How does a small helical protein grip a surface that is part grease and part charge? The site on our target, a lipocalin-like domain-containing protein from Xenorhabdus, mixes aromatic and aliphatic side chains with polar groups across strands and loops. A binder has to cover the former without stranding the latter away from water.

The target sequence was: MKKRLTVGVLALSFCGYGLAGTNIKNDIIGIWAMTPLETGRANVVEFKENNVTYLYPFTCLRNGKKVISGTYYNGVTYDNEMERSTYSISNDVISITFNGEKKPYILLRFKGVEKQRGKTILKLSEVYGPIIGSTKTEFSYTKTDKIQPLCAQFFDN

The starting binder, a 93-residue minibinder, was: SEATAKIKGVFFLQGLHALGLITQEQLIALLQAVANGVTSEEQFEKLESILNKAYELYKEKHPEASEEQIEDVKKHKDELIAFFRKTLEEALQ

Here is the predicted structure of the unmutated complex.
């Protein structure tokens, strides 16, 4: 019969990966830029240690190769108190609530984090969102060191 | 807050565009108004018309949508229009 030992050898690359699921908060800390959707949706999300999260909506526009935020313009820094949200995690669901509101605005299902040749990729899907028939589409996010959408790759198509 | 209203507005507009309920040109005008505010009655009336037509088109194109979903879309539309009116009033003062 097949040996489980050979699977243990494969764990060499994934020993630090371990068994997923119980450490989601540690896995999601950081700044994450969405792979742009065909519609140009290219949001950035930041999850912080203190259960604070920031949502930075961006849209890539092919006409004129523009990026538009709608929430800040020309590099003006957010007023953190006015933009601040909190998150909580129950099982594999991340709930995001704006300050002063009772109901979560967005529910995201954690799908995993993958490390691939110098890139760290977060996979999320939307369980509940603010608009128009919730989508169960999976989104890929690349870990970054700045609030900047990945519109360059969108414009090249 | 204003920042929260802007973020909600942008998510709503991204959704309308993804569903084909507004054009890219309309999306640009609406997103610019979220970021910079509305500065004239003519601009406001144009944007309000775009959003109202998008809502009616949503109902027409999505017969599978529940009454709750339809009301939620209407609520987000009305909130964004109210945000635009508030920014217009501030600009005229």
């Amino acid at each position: 019969m097949k040996k489980r030992l050979t699977v243990g050898v494969l764990a060499l690359s994934f020993c630090g990966y371990g068994l997923a699921g119980t450490n989601i908060k540690n896995d999601i800390i950081g700044i994450w830029a969405m792979t742009p959707l065909e519609t140009g949706r290219a949001n950035v999300v930041e999850f912080k240690e203190n259960n604070v999260t920031y949502l930075y909506p961006f849209t890539c526009l092919r006409n004129g190769k523009k990026v538009i935020s709608g929430t800040y313009y020309n590099g003006v820094t957010y007023d953190n108190e006015m933009e601040r949200s909190t998150y909580s995690i129950s099982n594999d669901v991340i709930s995001i609530t704006f300050n002063g509101e009772k109901k979560p605005y967005i529910l995201l299902r954690f799908k995993g984090v993958e490390k691939q040749r110098g890139k760290t990729i977060l996979k999320l899907s939307e369980v509940y969102g603010p608009i128009i028939g919730s989508t169960k589409t999976e989104f890929s996010y690349t870990k970054t060191d700045k609030i900047q959408p990945l519109c360059a790759q969108f414009f090249d198509n | 807050s204003e920042a929260t209203a802007k973020i909600k507005g942008v998510f709503f507009l991204q959704g309308l565009h993804a569903l084909g309920l507004i054009t890219q040109e309309q999306l640009i005008a609406l997103l610019q108004a979220v970021a910079n505010g509305v500065t004239s009655e003519e601009q406001f009336e144009k944007l309000e018309s775009i959003l109202n037509k998008a809502y009616e088109l949503y109902k027409e194109k999505h017969p599978e949508a529940s009454e709750e979903q339809i009301e939620d879309v209407k609520k987000h539309k009305d909130e964004l229009i109210a945000f635009f009116r508030k920014t217009l009033e501030e600009a005229l003062q």

Every structure and outcome here was computed, and no affinity was measured. In each round, a script made changes to the incumbent, the best design so far.

The first round made G15Y/K61R. In the binder's first helix, Gly15 grazed the target's Ile131, while Lys61, in the third, had no stable partner. Predicted binding improved, and both changes were kept. Tyr15 packed against the target's Ile131 and Ser134, and Arg61 stayed uninvolved. The ring plausibly filled space that glycine left empty, though it was not tested alone.

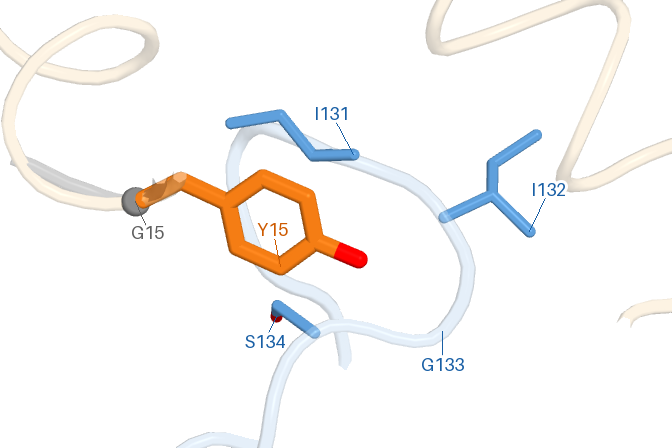
G15Y beside target residues Ile131 and Ser134, with the old side chain gray, the new orange and the target blue. Each close-up shows one of several predicted models, with close polar atoms joined by dashes; the text goes by what most predictions agree on, which may be fewer bonds.

Next came T4R/Q24E/D72E. Binder residues Thr4, Gln24 (second helix) and Asp72 (fourth) touched the target's Phe98, Leu61 and Ile132, respectively. The model judged this variant less likely to bind. Arg4 formed salt bridges with the target's Glu83 and Glu101, but the longer Glu72 lost aspartate's hydrogen bond to the Ile132 backbone. That loss, or Glu24's charge against a leucine, may have outweighed the bridges.

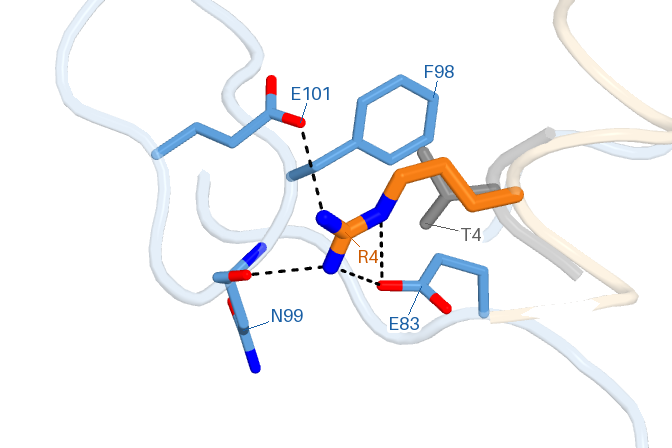
T4R with target residues Glu83, Phe98, Asn99 and Glu101.

In Q14E/Q69K, the binder's Gln14 had been hydrogen-bonding to the target's Asn43, Thr59 and Phe58 backbone, and its Gln69 resting on Ile132 and Gly133. Predicted binding fell sharply. Lys69 gained a bond to the Ile132 backbone, but Glu14 lost the one to Phe58. Glutamine can both donate and accept hydrogen bonds, whereas glutamate only accepts, which may explain the drop.

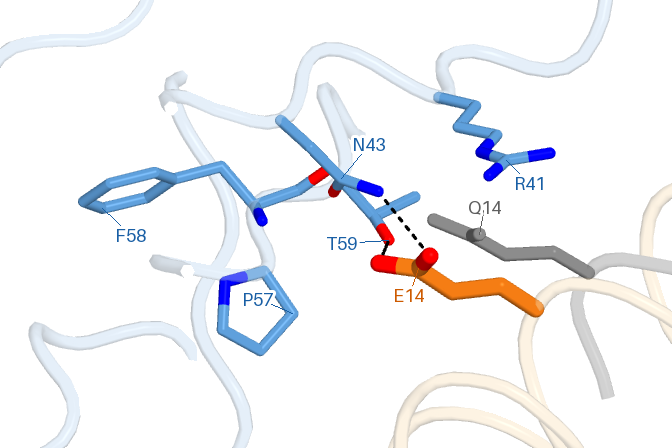
Q14E among target residues Arg41, Asn43, Phe58 and Thr59.

S1N/F12Y altered the binder's terminal Ser1, hydrogen-bonded to the target's Glu83, and Phe12, which brushed Ile131. Predicted binding was essentially unchanged, so the incumbent stayed. Both new residues only skimmed those partners, suggesting that the terminal bond mattered little.

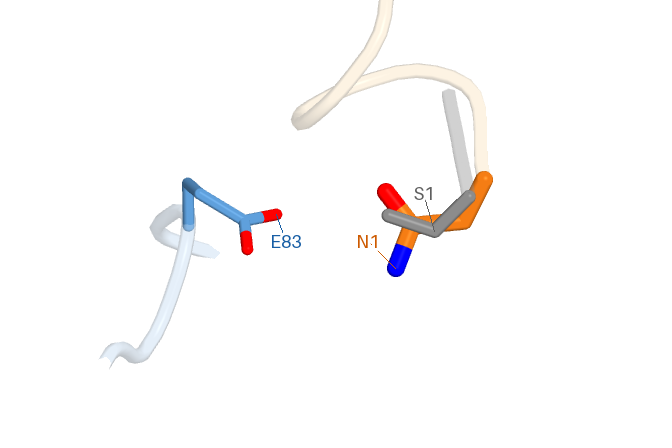
S1N near the target's Glu83.

A3S/E68R replaced binder residues that lay against the target's Glu83 and Ile132, respectively. The model saw no real difference. Ser3 lightly touched target residues Glu81 through Glu83, and Arg68 grazed Ile132. Both positions seemed peripheral, even with a charge reversed.

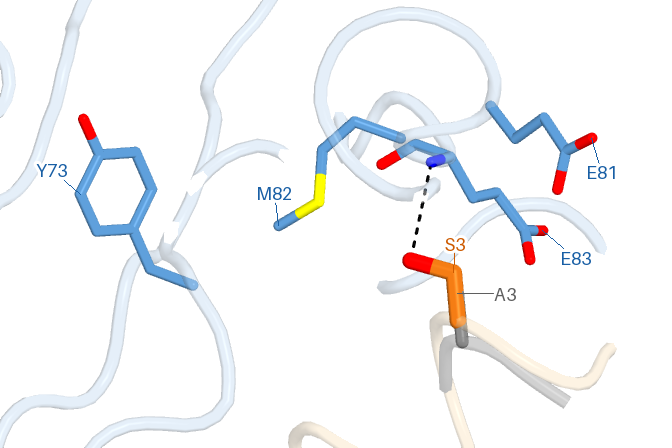
A3S beside target residues Glu81, Met82 and Glu83.

Then came K6D/I7L/N36A. Of these binder residues, only Ile7 had steady contacts, with the target's Met82 and Phe98. Predicted binding was greatly reduced. Asp6 and Leu7 both met the target's Tyr72, Leu7 exchanged Met82 for Pro57, and Ala36 touched nothing. The binder's fourth helix also lost packing on Ile132, so the altered shape and charge may have disturbed its seating.

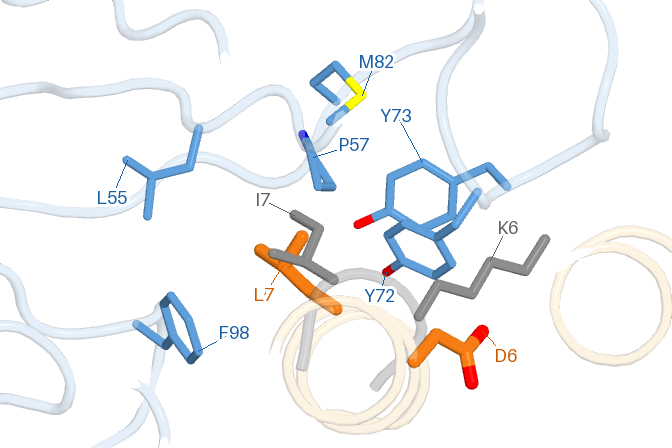
I7L and K6D with target residues Pro57, Tyr72, Met82 and Phe98.

V10A/H17Y concerned the binder's first helix, where Val10 sat on the target's Pro57 and Gly70 and His17 just reached Thr39. By the model, this design was more likely to bind, and it became the incumbent. Ala10 nestled against the target's Pro57 and Tyr72, while Tyr17 reached Leu61. A smaller side chain may have made room for Tyr72, or the new ring added useful packing, or both.

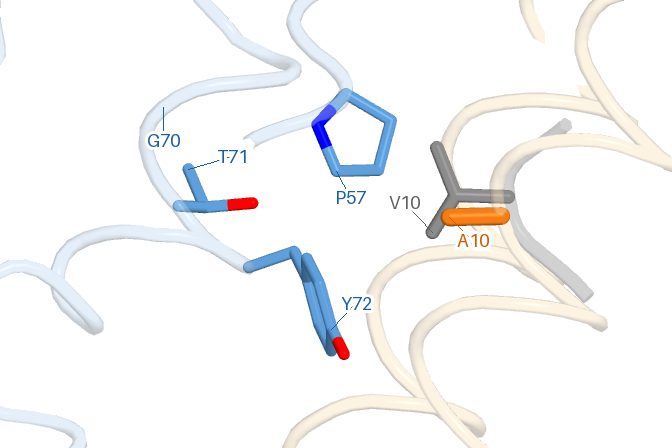
V10A near target residues Pro57, Gly70 and Tyr72.

Q14R/Q24E replaced two hydrogen-bonding glutamines of the binder: Gln14 engaged the target's Asn43, Thr59 and Phe58, and Gln24 lay on Leu61 while bonding to the Arg62 backbone. Predicted binding dropped steeply. Arg14 lost the Thr59 and Phe58 bonds and put positive charge near the target's Arg41, while Glu24 lost its backbone bond. With either charge at position 14 faring badly, a neutral amide looked the better fit.

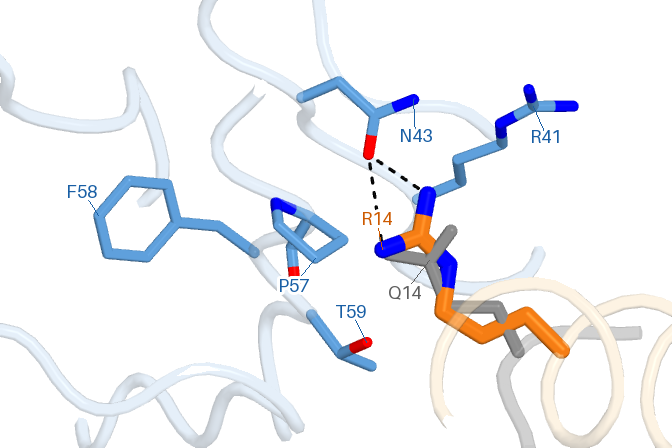
Q14R with target residues Arg41, Asn43, Pro57 and Thr59.

With Y15E/L31V, the binder exchanged its ring on the target's Ile131 and a leucine that skimmed Ser69. The result was much less likely to bind, by the model. Glu15 still touched Ile131 and made a salt bridge with the target's Arg41, and Val31 packed on Ile68 and Ser69. However, the binder's Gln14 lost its Asn43 bond. The bridge perhaps could not repay the lost ring and that disruption.

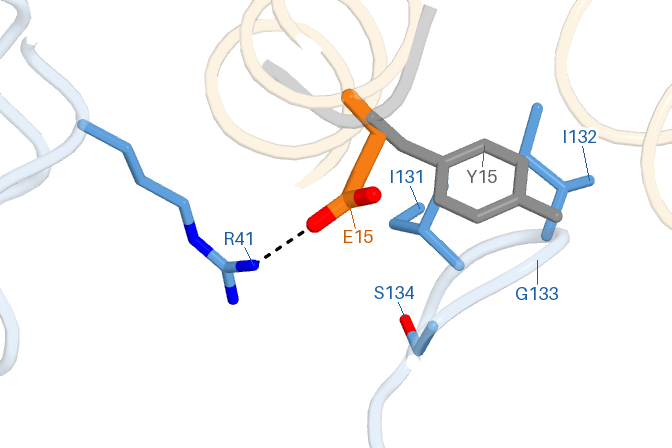
Y15E with target residues Arg41 and Ile131.

L27K/Q32D fell in the binder's second helix, where Leu27 brushed the target's Thr59 and Leu61 and Gln32 had no steady partner. There was a large reduction in predicted binding. Lys27 bonded to the target's Thr39 backbone and Asp32 stayed free, but the whole binder shifted, losing contacts with Ile132. Leucine may have been supporting the binder's own fold.

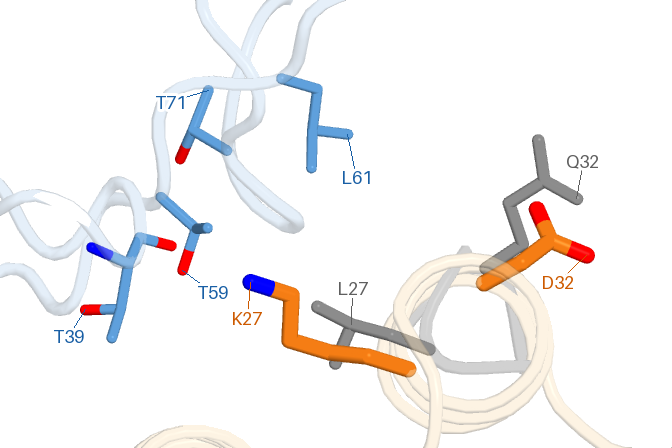
L27K and Q32D with target residues Thr39, Thr59, Leu61 and Thr71.

Q24W/Q69K followed, at binder positions facing the target's Leu61 and Arg62, and its Ile132, respectively. Predicted binding declined. Lys69 again bonded to the Ile132 backbone, but Trp24 hardly touched its neighbors and lost the Arg62 bond. Bulk was apparently no substitute for a well-placed amide.

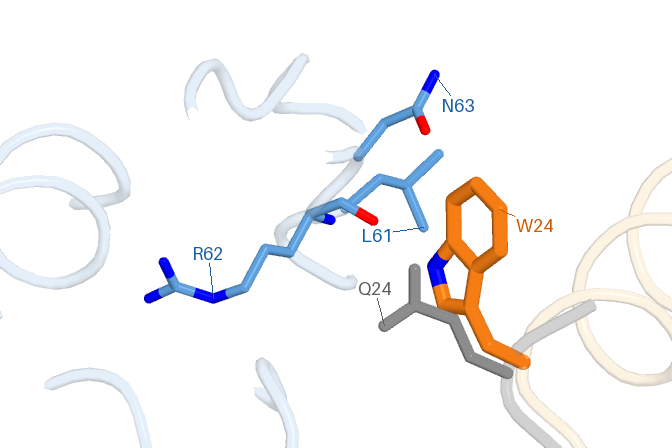
Q24W beside target residues Leu61 and Arg62.

In F12L/Q69V, the binder's Phe12 had been packing on the target's Ile131, and Gln69 on Ile132. The model rated this pair less likely to bind. Leu12 had no lasting contact and Val69 only grazed Ile132, so both were probably too short to cover that loop.

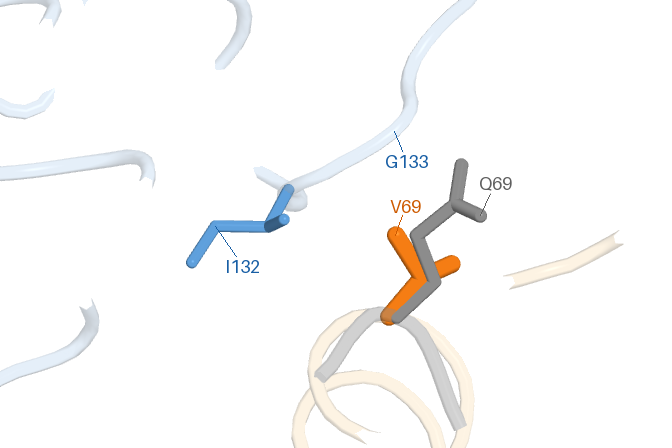
Q69V near target residues Ile132 and Gly133.

K6H/A18V/Q24T altered the binder's Lys6, which packed on the target's Tyr72 and bonded to it through the backbone, Ala18, on Thr39, and Gln24, on Leu61 and Arg62. Predicted binding was heavily reduced. Val18 added contact with the target's Arg41, but His6 disengaged and Thr24 merely brushed Leu61. Losing two hydrogen bonds was a plausible cause.

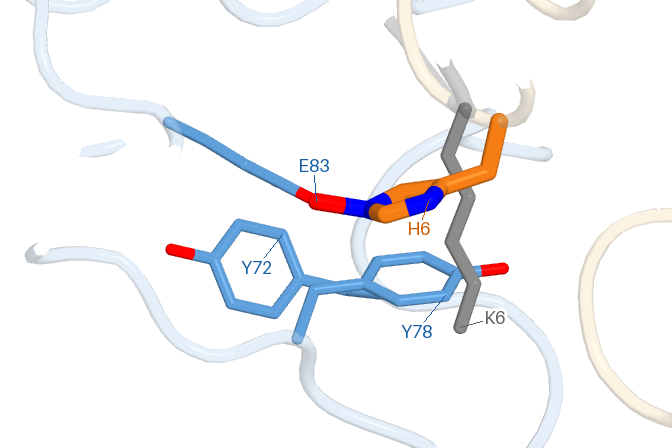
K6H with target residues Tyr72, Tyr78 and Glu83.

Next was I28V/Q32I/Q69F. The binder's Ile28 lay on the target's Leu61 and Ile68, Gln32 was free, and Gln69 met Ile132. The modelled chance of binding went down. Phe69 covered the target's Ile132 and Gly133, and Ile32 found no partner, while Val28 barely reached Leu61. That thinner packing may have been the cost.

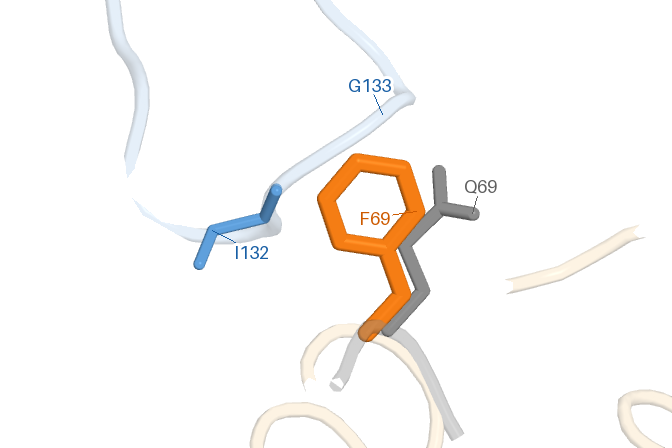
Q69F against target residues Ile132 and Gly133.

A3S/F11W changed the binder's Ala3, on the target's Glu83, and Phe11, enclosed by Leu55, Pro57, Tyr105, Ile106 and Pro130. Predicted binding suffered greatly. Ser3 kept its contact, but Trp11 lost Pro57 and Tyr105. Since A3S had been tolerated in an earlier pair, the likelier cause was an indole too large for this pocket.

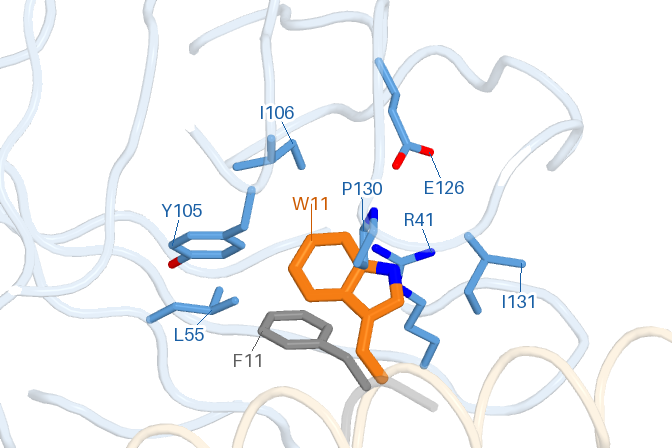
F11W among target residues Leu55, Tyr105, Ile106 and Pro130.

L27N/V73Q replaced binder residues with only glancing contacts, Leu27 with the target's Thr59 and Leu61, and Val73 with Ile131. Binding became less likely, by the model. Neither new side chain held a target contact. Such small losses explained little, though polar replacements may have loosened the binder's core.

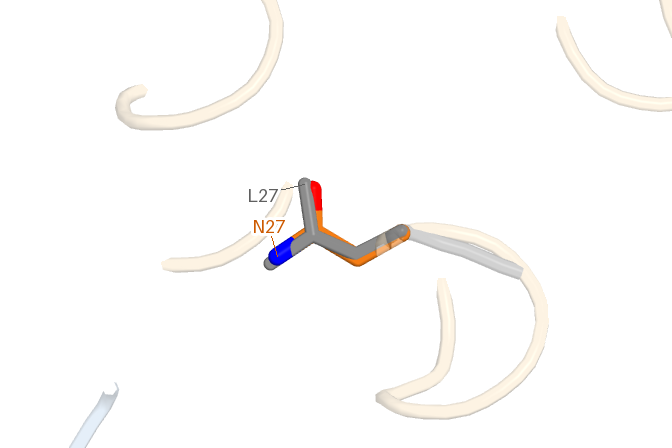
L27N, with the old binder overlaid on the new pose and no target residue near enough to draw.

K6V/Q69M revisited the binder's Lys6, on the target's Tyr72, and Gln69, on Ile132. Predicted binding was far weaker. Met69 kept its contact, but Val6 moved to the target's Gly70 and Thr71, and the binder's Gln14 lost its Asn43 bond. Valine, which suits helices poorly, may have unsettled the first helix.

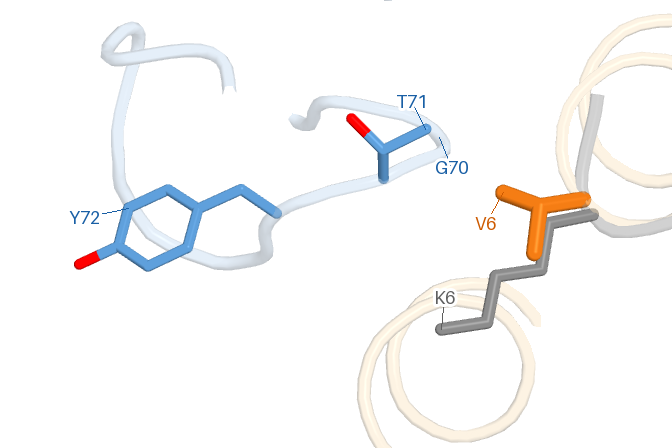
K6V near target residues Gly70, Thr71 and Tyr72.

T4R/G20P/L21A changed the binder's Thr4, on the target's Phe98, and two loop residues without steady contacts. Predicted binding improved, and all three changes were adopted. Arg4 kept Phe98 while adding a hydrogen bond to the target's Asn99 backbone and a salt bridge with Glu101. Pro20 and Ala21 stayed off the target, though proline may have stiffened the loop. Arg4 had also appeared in a losing round, so its share remained uncertain.

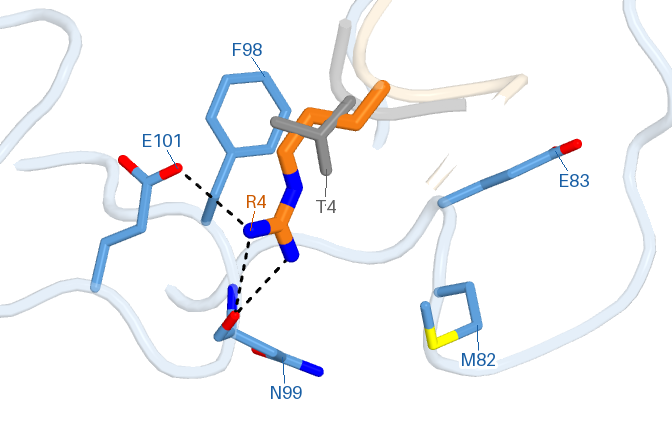
T4R beside target residues Phe98, Asn99 and Glu101.

That design, T4R/V10A/G15Y/H17Y/G20P/L21A/K61R, was the best overall, with a confidently modelled interface and far better predicted binding than the start.

Its sequence was: SEARAKIKGAFFLQYLYALPAITQEQLIALLQAVANGVTSEEQFEKLESILNKAYELYKERHPEASEEQIEDVKKHKDELIAFFRKTLEEALQ

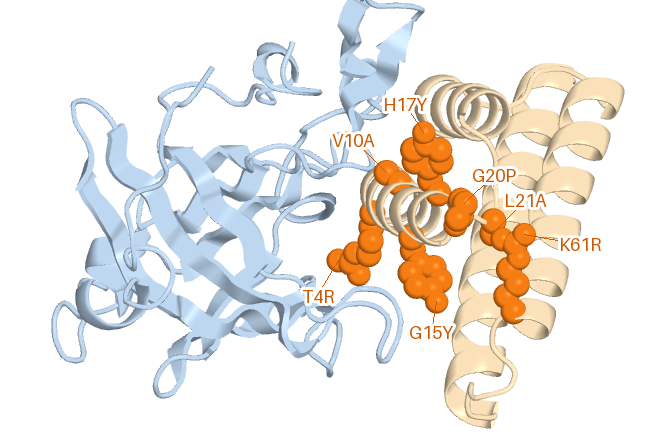
The final complex, with the target pale blue, the binder pale orange and changed side chains as orange spheres.

So what did this target want? With changes always made in groups, the lessons were inferences. The predictions favored a first helix carrying Phe11 in the nonpolar pocket and a neutral Gln14 bonding to the target's Asn43, Thr59 and Phe58 backbone. Around these, they favored binder rings at 12 and 15 over the target's Ile131, Tyr17 near Thr39, Lys6, Ile7 and a small Ala10 against Tyr72, and Arg4 toward Glu101. On the flanks, the binder's Gln24 and Ile28 held the target's Leu61, while Gln69 and Asp72 met Ile132.

The predictions disfavored charge at binder positions 14 and 15, extra bulk at 11, polar residues at 27, and every replacement tried at 6, 24 and 69. A new salt bridge seemed a poor trade wherever existing packing or backbone hydrogen bonds were lost.